# Mutating a nanobody against a UPF0235 protein

A small alanine, flanked by leucines in a β-strand, lay at the heart of this site on the Bryobacterales UPF0235 protein IRI77_36870. All structures and binding effects described here were computed, with no experimental measurement.

Target sequence: MDLDALRNSLKTDGRLALQIRVIPKSPKTQWAGELGDGSLKVKLAAVPEKGKANEELIRFLAGEFGVRRQQVEIVAGATNPHKQVRIIA

Starting nanobody: QVQLQESGGGLVQPGGSLRLSCAASGFTVSRYAMGWFRQAPGKEREFVAASSRSGSRTNYADSVKGRFTISTDNAKNTVYLQMNSLNSGDTAVYYCAAVRLYGLPGGTARIFDYWGQGTQVTVSS

Predicted starting complex, target first:
């Protein structure tokens, strides 16, 4: 996974779409590689309930891409570990 | 100016075949995830097929698996939907869609940024 390439795509296109697989209940929120289907894995230091995992994912991605939380949207999979996310610069 | 232009729709008898084309301009299809959706009158737009960037991975709605094939021709900057064994349930307007997505689209229309105007497919005897 090449984070700098993703950041450059966001700058160039003004937007970025990601297929994310989340792994909750982790000690630390961090990238955890790619799946064979091209999804990006993210370990979350959050329980998988009541939107807490979604809030932590949004916080993490906003930080990683240098955007505000409002610029990160979970477009699909809000109640599912397999999520589609859109980031608008 | 990103544009998607579908073609190849028409009237076909049950059991017949059609190939839809979606010519892209303003971007290179190999850098985008591509999708096909359809909408019948009075119904919600539904997912048909998607491919990852470069066409390396594909995903299909259960109702079309084994009958429809999505493919790309990077040299022509065009994505195709080959539709075989058509039945009346396939009657719809078919839309091509694109998004710069890292991963394989899961079938949610909201992720797609660019859409064509649609082409009508009618299956009737």
């Amino acid at each position: 996974m090449d984070l700098d390439a993703l950041r450059n795509s966001l700058k160039t296109d003004g937007r970025l779409a990601l297929q994310i697989r989340v792994i909750p209940k982790s000690p630390k929120t961090q990238w955890a590689g790619e799946l064979g289907d091209g999804s990006l894995k993210v370990k979350l230091a959050a329980v998988p309930e009541k939107g807490k995992a979604n809030e932590e994912l949004i916080r993490f991605l906003a930080g990683e891409f240098g955007v505000r939380r409002q610029q990160v949207e979970i477009v699909a999979g809000a109640t599912n570990p397999h999520k589609q996310v859109r980031i608008i610069a | 100016q990103v544009q998607l232009q579908e073609s190849g729709g028409g009237l076909v008898q049950p059991g017949g075949s059609l190939r839809l084309s979606c010519a892209a301009s303003g971007f290179t299809v190999s850098r985008y995830a591509m999708g096909w959706f359809r909408q019948a009158p009075g119904k919600e737009r539904e997912f048909v097929a998607a491919s990852s960037r470069s066409g390396s991975r594909t995903n299909y709605a259960d109702s079309v698996k084994g009958r429809f094939t999505i493919s790309t021709d990077n040299a022509k900057n065009t994505v195709y939907l080959q539709m075989n064994s058509l039945n009346s349930g396939d009657t719809a307007v078919y839309y091509c869609a694109a998004v710069r997505l890292y991963g394989l689209p899961g079938g949610t229309a909201r992720i797609f940024d660019y859409w064509g105007q649609g082409t009508q497919v009618t299956v009737s005897s």

Residues are numbered sequentially along each chain, rather than by an antibody scheme. The nanobody bound mainly through its CDR3 loop, whose backbone paired with target Ala17 and Gln19. Each variant was made from, and compared with, the running best, initially the starting nanobody.

## 1. Asp113→Pro

Asp113→Pro, in CDR3, gave a predicted loss. The aspartate had packed against target Arg15 and formed a salt bridge with it, whereas the variant could not be placed reliably. Proline removes the charge and restricts the backbone, and either effect may have mattered.

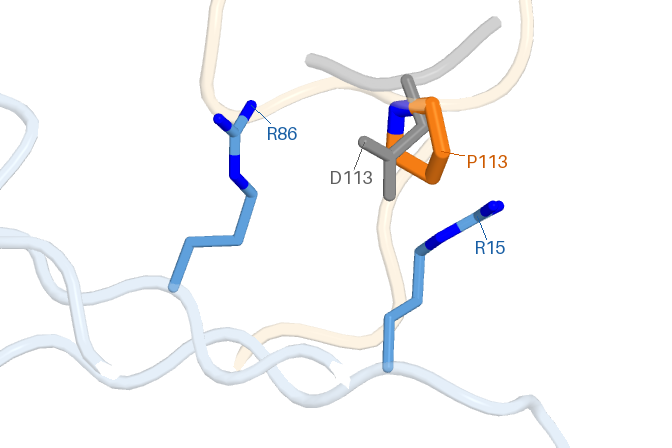
Asp113→Pro near target Arg15 and Arg86, with the old side chain gray, the new one orange and target residues blue. These views use one predicted model apiece and draw its polar contacts as dashes; the description keeps to bonds found in a majority of the models.

## 2. Tyr102→Phe

Tyr102→Phe, in CDR3, was predicted to be tolerated, with no clear change. Phenylalanine kept the packing against target Leu6, Ser9, Leu16 and Leu18 and the backbone pairing, losing only the hydrogen bond to Ser9. The hydroxyl seemed dispensable, and tyrosine stayed in the running best.

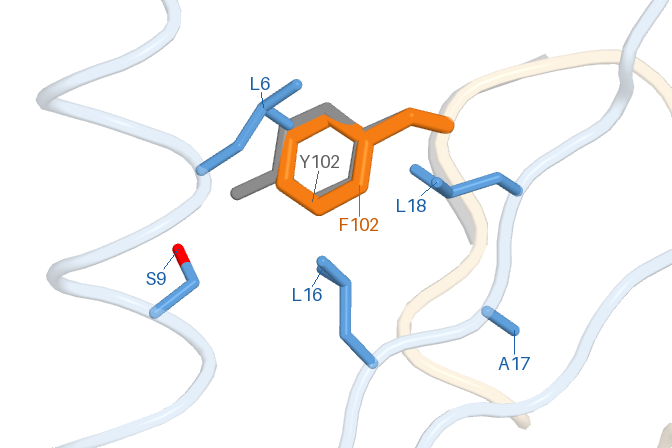
Tyr102→Phe among target Leu6, Ser9, Leu16 and Leu18.

## 3. Arg57→Ser

A predicted gain came from Arg57→Ser in CDR2. Arginine had packed against target Asp37 without a salt bridge. Serine only grazed that residue, and binder Leu104 now packed against it, so the smaller side chain may have let CDR3 settle closer. This variant became the running best.

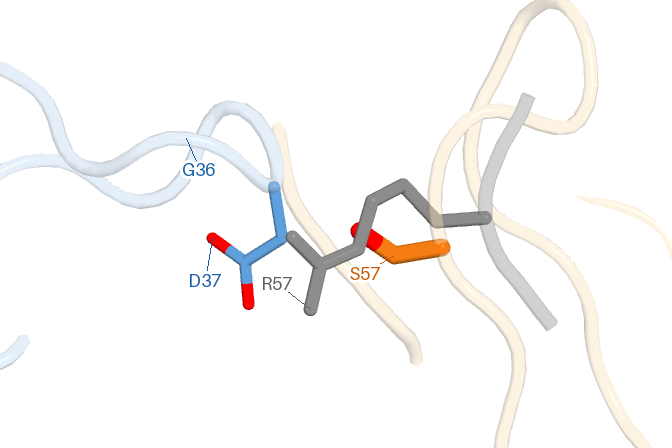
Arg57→Ser beside target Gly36 and Asp37.

## 4. Gly106→Val and Arg110→Asn

Together, the CDR3 mutations Gly106→Val and Arg110→Asn left predicted binding about the same. Valine added packing and a backbone hydrogen bond to target Gln84, which glycine had scarcely reached. Asparagine kept a backbone hydrogen bond to target Arg86 and removed the like charge beside it, but gave up the Glu73 salt bridge and Val75 packing. These effects may have cancelled, and neither mutation was kept.

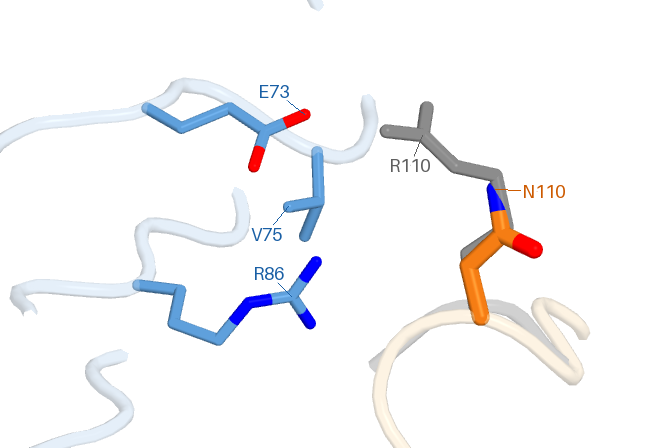
Arg110→Asn near target Glu73, Val75 and Arg86.

## 5. Ser56→Thr

Ser56→Thr, in CDR2, was predicted to be neutral and was not retained. Both side chains merely brushed target Gly36, so the extra methyl group apparently found little to pack against.

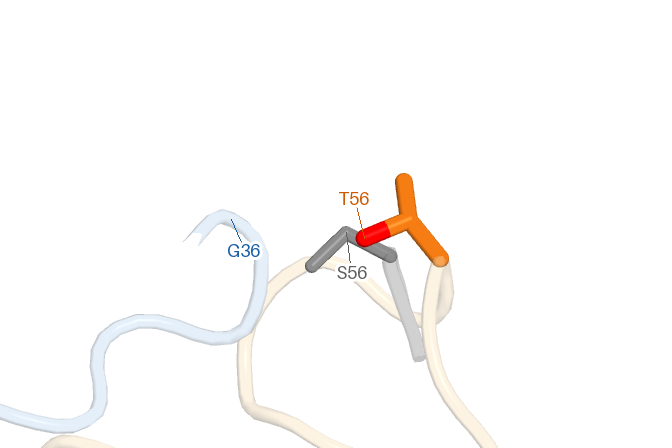
Ser56→Thr near target Gly36.

## 6. Pro105→Ile

Pro105→Ile, in CDR3, was predicted to be damaging. Proline had made only glancing contact with target Gln84, and the variant had no dependable binding pose. The contacts did not explain the loss, although proline may have helped shape the loop.

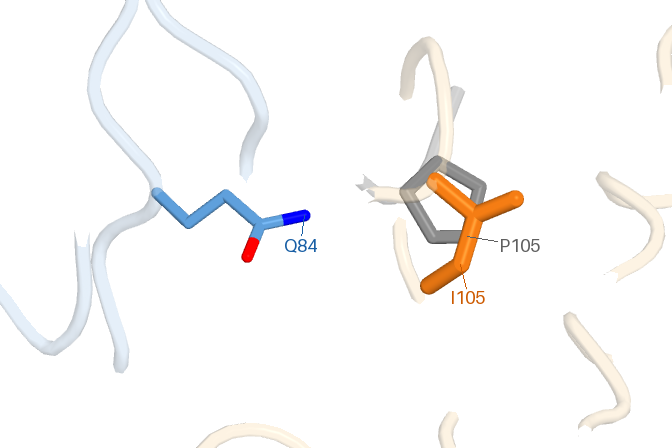
Pro105→Ile near target Gln84.

## 7. Leu101→Trp

A large predicted loss followed Leu101→Trp in CDR3. Leucine had rested on target Ala17 and Leu18, but with tryptophan no convincing complex emerged. The rigid double ring was probably too bulky for this space against the strand.

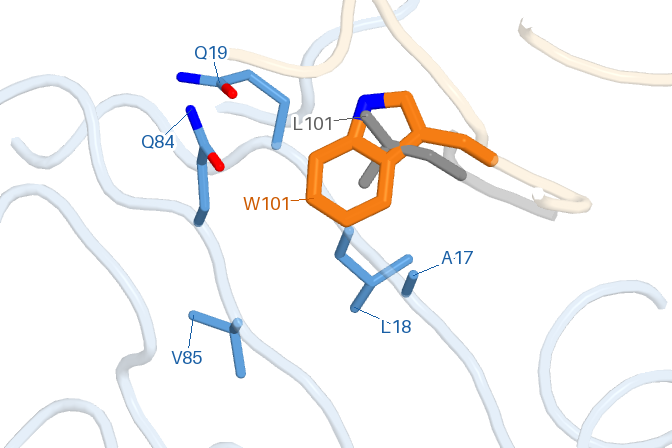
Leu101→Trp with target Ala17, Leu18, Gln19, Gln84 and Val85.

## 8. Arg100→Tyr

Arg100→Tyr, in CDR3, was predicted to be severely damaging. Arginine had formed a salt bridge with target Asp13 and a backbone hydrogen bond with Ala17, while the variant's placement was uncertain. An aromatic ring may have fitted poorly in this polar corner.

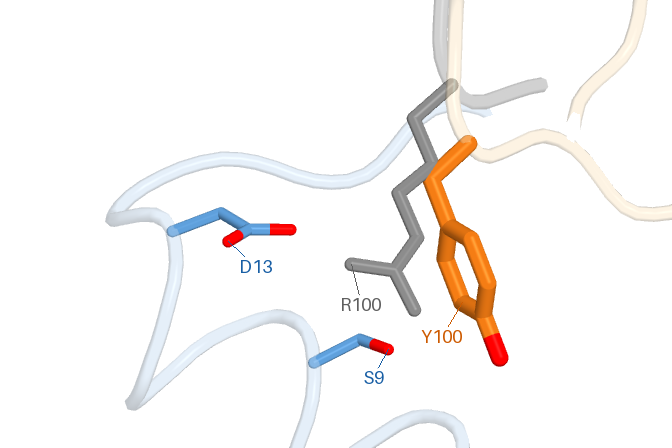
Arg100→Tyr beside target Ser9 and Asp13.

## 9. Gly103→Asn

Gly103→Asn, in CDR3, produced a large predicted loss and no reliable pose. Glycine had lightly touched target Gln19, Asp37, Gly38 and Ser39. There may have been no room for a side chain, or the loop may have needed backbone angles that favor glycine.

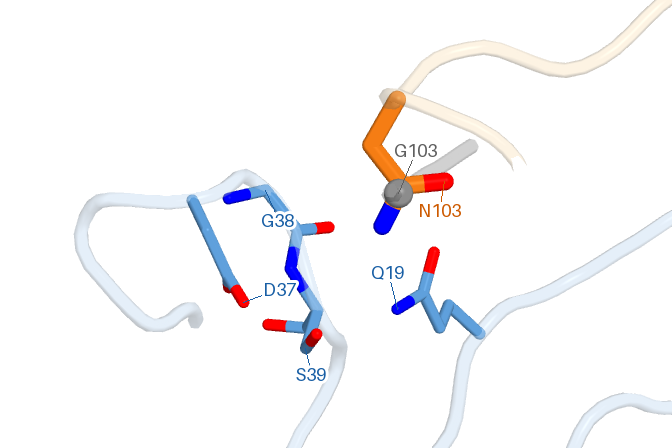
Gly103→Asn near target Gln19, Asp37, Gly38 and Ser39.

## 10. Leu101→Met

Leu101→Met was predicted to be strongly advantageous. Methionine kept the packing on target Ala17 and Leu18 and extended it to Gln19 and Gln84. Binder Arg100 also gained a hydrogen bond to target Ser9, and the backbone of binder Leu104 gained one to Gln19. A flexible, unbranched chain apparently lay along the sheet better than leucine or tryptophan could. This variant became the running best.

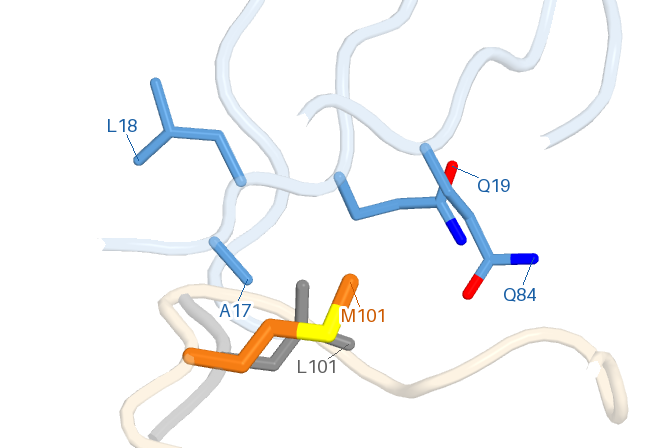
Leu101→Met against target Ala17, Leu18, Gln19 and Gln84.

## 11. Ser56→Thr

Repeated in the Met101 background, Ser56→Thr was predicted to be tolerated, without benefit. Serine's faint contact with target Gly36 gave way to no persistent contact, as might be expected at the interface rim. Serine remained.

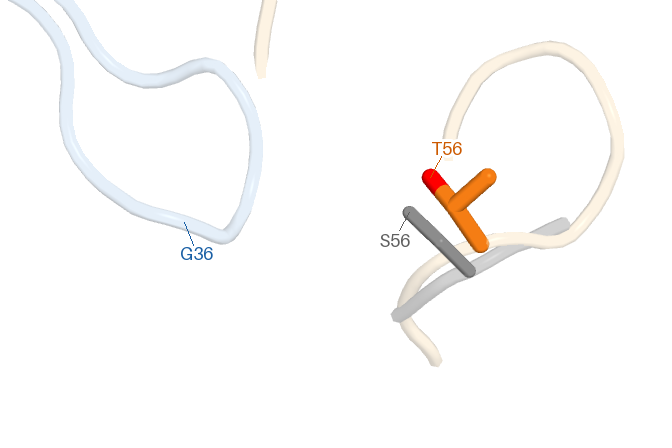
Ser56→Thr alongside target Gly36.

## 12. Tyr102→Phe and Gly103→Gln

Combining Tyr102→Phe with Gly103→Gln brought a large predicted loss. The original pair had lain between the target's leucines and the region around Gly38, but the variant could not be positioned with confidence. Glutamine was the likelier cause, since Phe102 alone had been tolerated earlier and Asn103 had not.

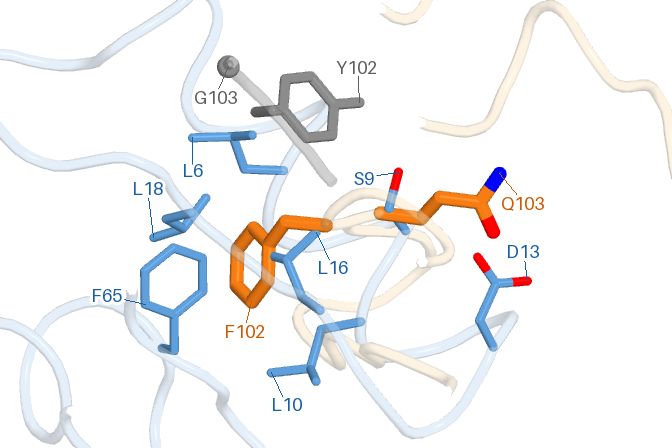
Tyr102→Phe and Gly103→Gln laid onto the earlier design's pose, with target Leu6, Ser9, Leu16 and Leu18.

## 13. Tyr102→Arg and Tyr114→His

The CDR3 pair Tyr102→Arg and Tyr114→His was predicted to be damaging. Arginine kept the backbone pairing and reached target Glu34 for a salt bridge, but lost the Leu16 packing and Ser9 hydrogen bond. Histidine lacked even tyrosine's slight contact with target Arg15. Elsewhere, binder Arg100 lost its bond to target Ser9, and binder Leu104 left target Asp37. A charge among leucines was a plausible cause, though the mutations were not separated.

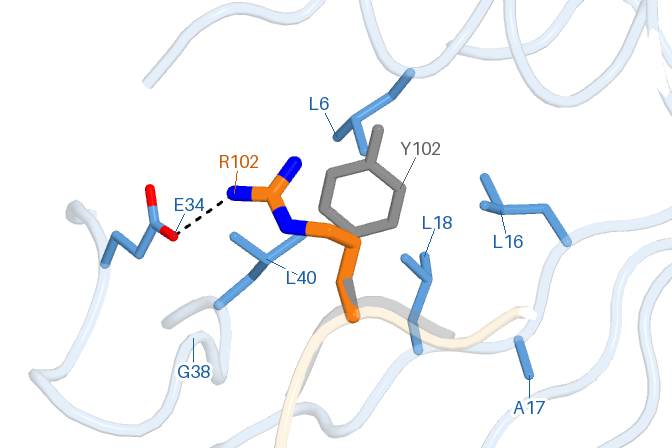
Tyr102→Arg with target Leu6, Leu16, Leu18 and Glu34.

## 14. Ile111→Leu

Ile111→Leu, in CDR3, caused a large predicted loss. Isoleucine had packed against target Ala17, Val75 and Gln84, whereas leucine reached only Val75. Binder Leu104 and Thr108 lost their packing on target Asp37 and Ala76, and binder Arg110 lost its hydrogen bond to the target's Val75 backbone. Because these side chains are isomers, the fit probably depended on where the chain branched.

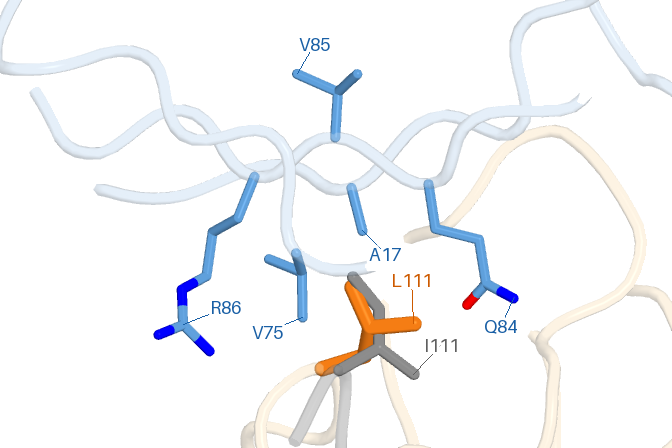
Ile111→Leu against target Ala17, Val75 and Gln84.

## 15. Arg100→Asn and Tyr102→Phe

Arg100→Asn with Tyr102→Phe yielded a large predicted gain. Asparagine replaced the salt bridge to target Asp13 with a hydrogen bond and packing, kept the bonds to Ser9 and Ala17, and added one to the Arg15 backbone. Phenylalanine preserved the leucine packing and backbone pairing but lost tyrosine's bond to Ser9. Binder Tyr32, in CDR1, gained a hydrogen bond to target Asp13, and binder Asp113 gained a salt bridge to target Arg86.

The earlier neutrality of Phe102 pointed toward the compact amide as the source of the gain, but Asn100 was not tested alone. Both mutations entered the running best.

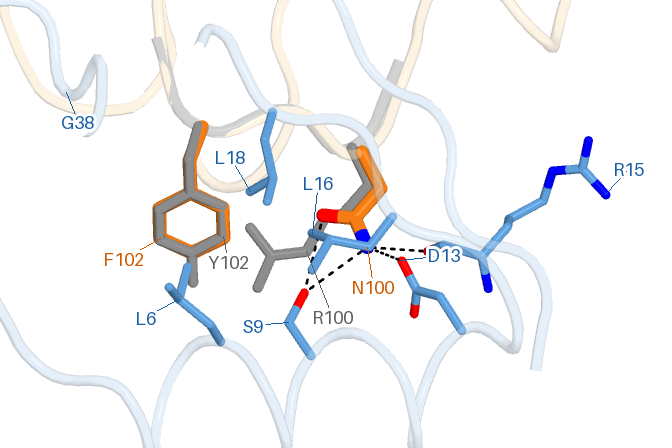
Arg100→Asn and Tyr102→Phe with target Ser9, Asp13, Arg15, Leu16 and Leu18.

## 16. Asn100→Phe and Asp113→Tyr

Asn100→Phe with Asp113→Tyr was predicted to be highly damaging, and no trustworthy pose resulted. Phenylalanine could not supply asparagine's side-chain hydrogen bonds, nor tyrosine the salt bridges to target Arg15 and Arg86. Either or both could have been responsible.

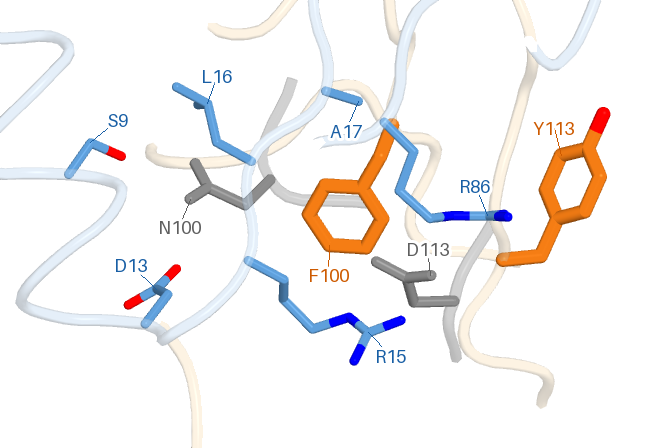
Asn100→Phe and Asp113→Tyr laid onto the earlier design's pose, near target Ser9, Asp13, Arg15 and Arg86.

## 17. Asn100→Asp

For Asn100→Asp, the result was a predicted loss. Aspartate kept the Asp13 packing and Ala17 backbone pairing on the target, but lost the hydrogen bonds to Ser9, Asp13 and Arg15. Binder Arg110 also lost its bond to the target's Val75 backbone. Removing a hydrogen-bond donor and placing a negative charge beside target Asp13 probably accounted for the decline.

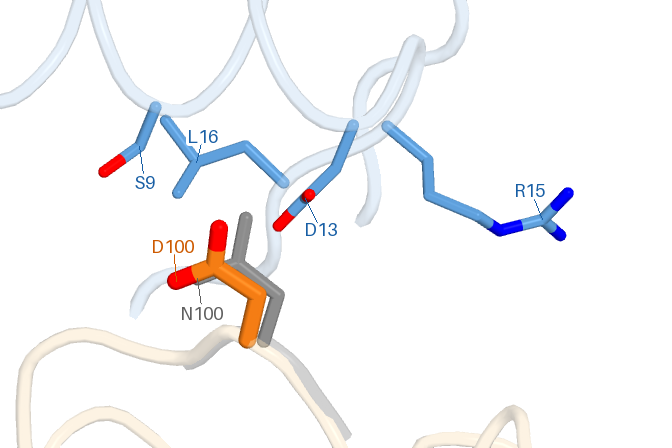
Asn100→Asp near target Ser9, Asp13 and Arg15.

## 18. Thr108→His and Ile111→Ala

A large predicted loss accompanied Thr108→His and Ile111→Ala in CDR3. Histidine lost threonine's packing on target Ala76, and alanine traded all of isoleucine's packing for a backbone hydrogen bond to target Gln84. Binder Phe102 gained contact with target Ser9 but lost Leu18 and its backbone pairing. The loop appeared to have shifted, consistent with Ile111 acting as an anchor, although histidine may have contributed.

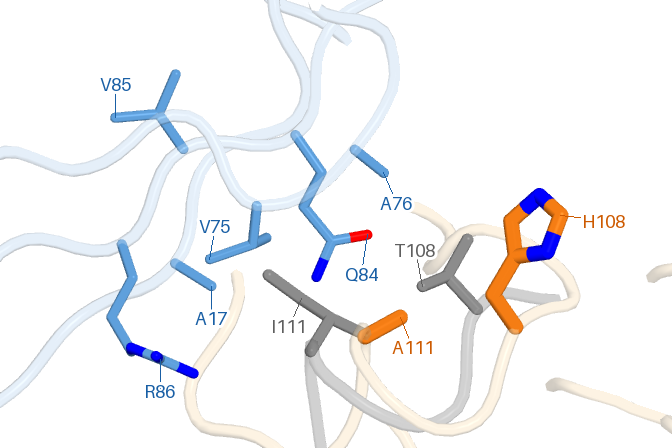
Thr108→His and Ile111→Ala with target Ala17, Val75, Ala76 and Gln84.

## 19. Asp113→Glu

Asp113→Glu made little difference to predicted binding. Glutamate kept the packing on target Arg15 and the salt bridges to Arg15 and Arg86, suggesting that charge mattered more than length. New contacts from binder Phe102 to target Ser9 and binder Thr108 to target Gln84 brought no clear benefit, so aspartate stayed.

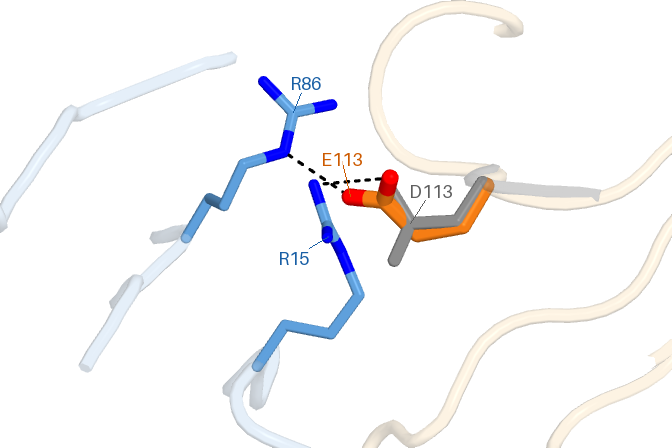
Asp113→Glu beside target Arg15 and Arg86.

## What the target wants from a binder

The best design was variant 15, carrying Arg57→Ser, Arg100→Asn, Leu101→Met and Tyr102→Phe. Its interface was modelled with confidence, and it showed a large predicted gain over the starting nanobody.

Final nanobody: QVQLQESGGGLVQPGGSLRLSCAASGFTVSRYAMGWFRQAPGKEREFVAASSRSGSSTNYADSVKGRFTISTDNAKNTVYLQMNSLNSGDTAVYYCAAVNMFGLPGGTARIFDYWGQGTQVTVSS

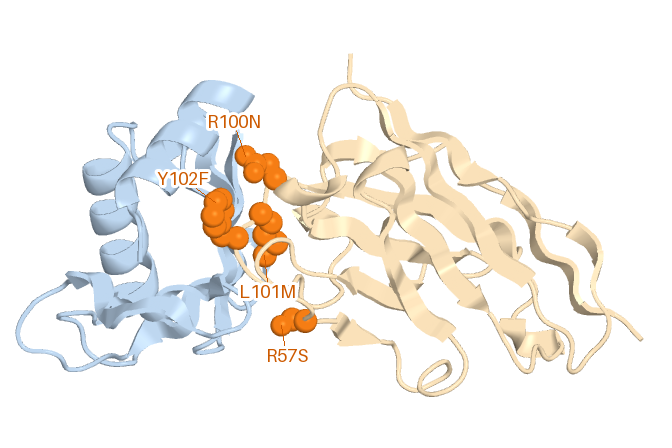
The final complex, with the target pale blue, the binder pale orange and side chains that differ from the start as orange spheres.

The predictions favored a CDR3 paired with the target strand at Ala17 and Gln19, with binder positions 100–102, 111 and 113 carrying the interface. Position 100 suited a compact hydrogen-bond donor facing target Ser9 and Asp13. Position 101 suited flexible methionine, and 102 an aromatic ring among the target's leucines. Isoleucine was preferred at 111, and either acidic residue at 113, opposite target Arg15 and Arg86. In CDR2, serine was favored over arginine at 57.

The predictions argued against an acid or aromatic ring at binder position 100, tryptophan at 101, leucine at 111 and proline at 113. They also favored keeping Gly103 and Pro105, which made little contact but may have given the loop its fit.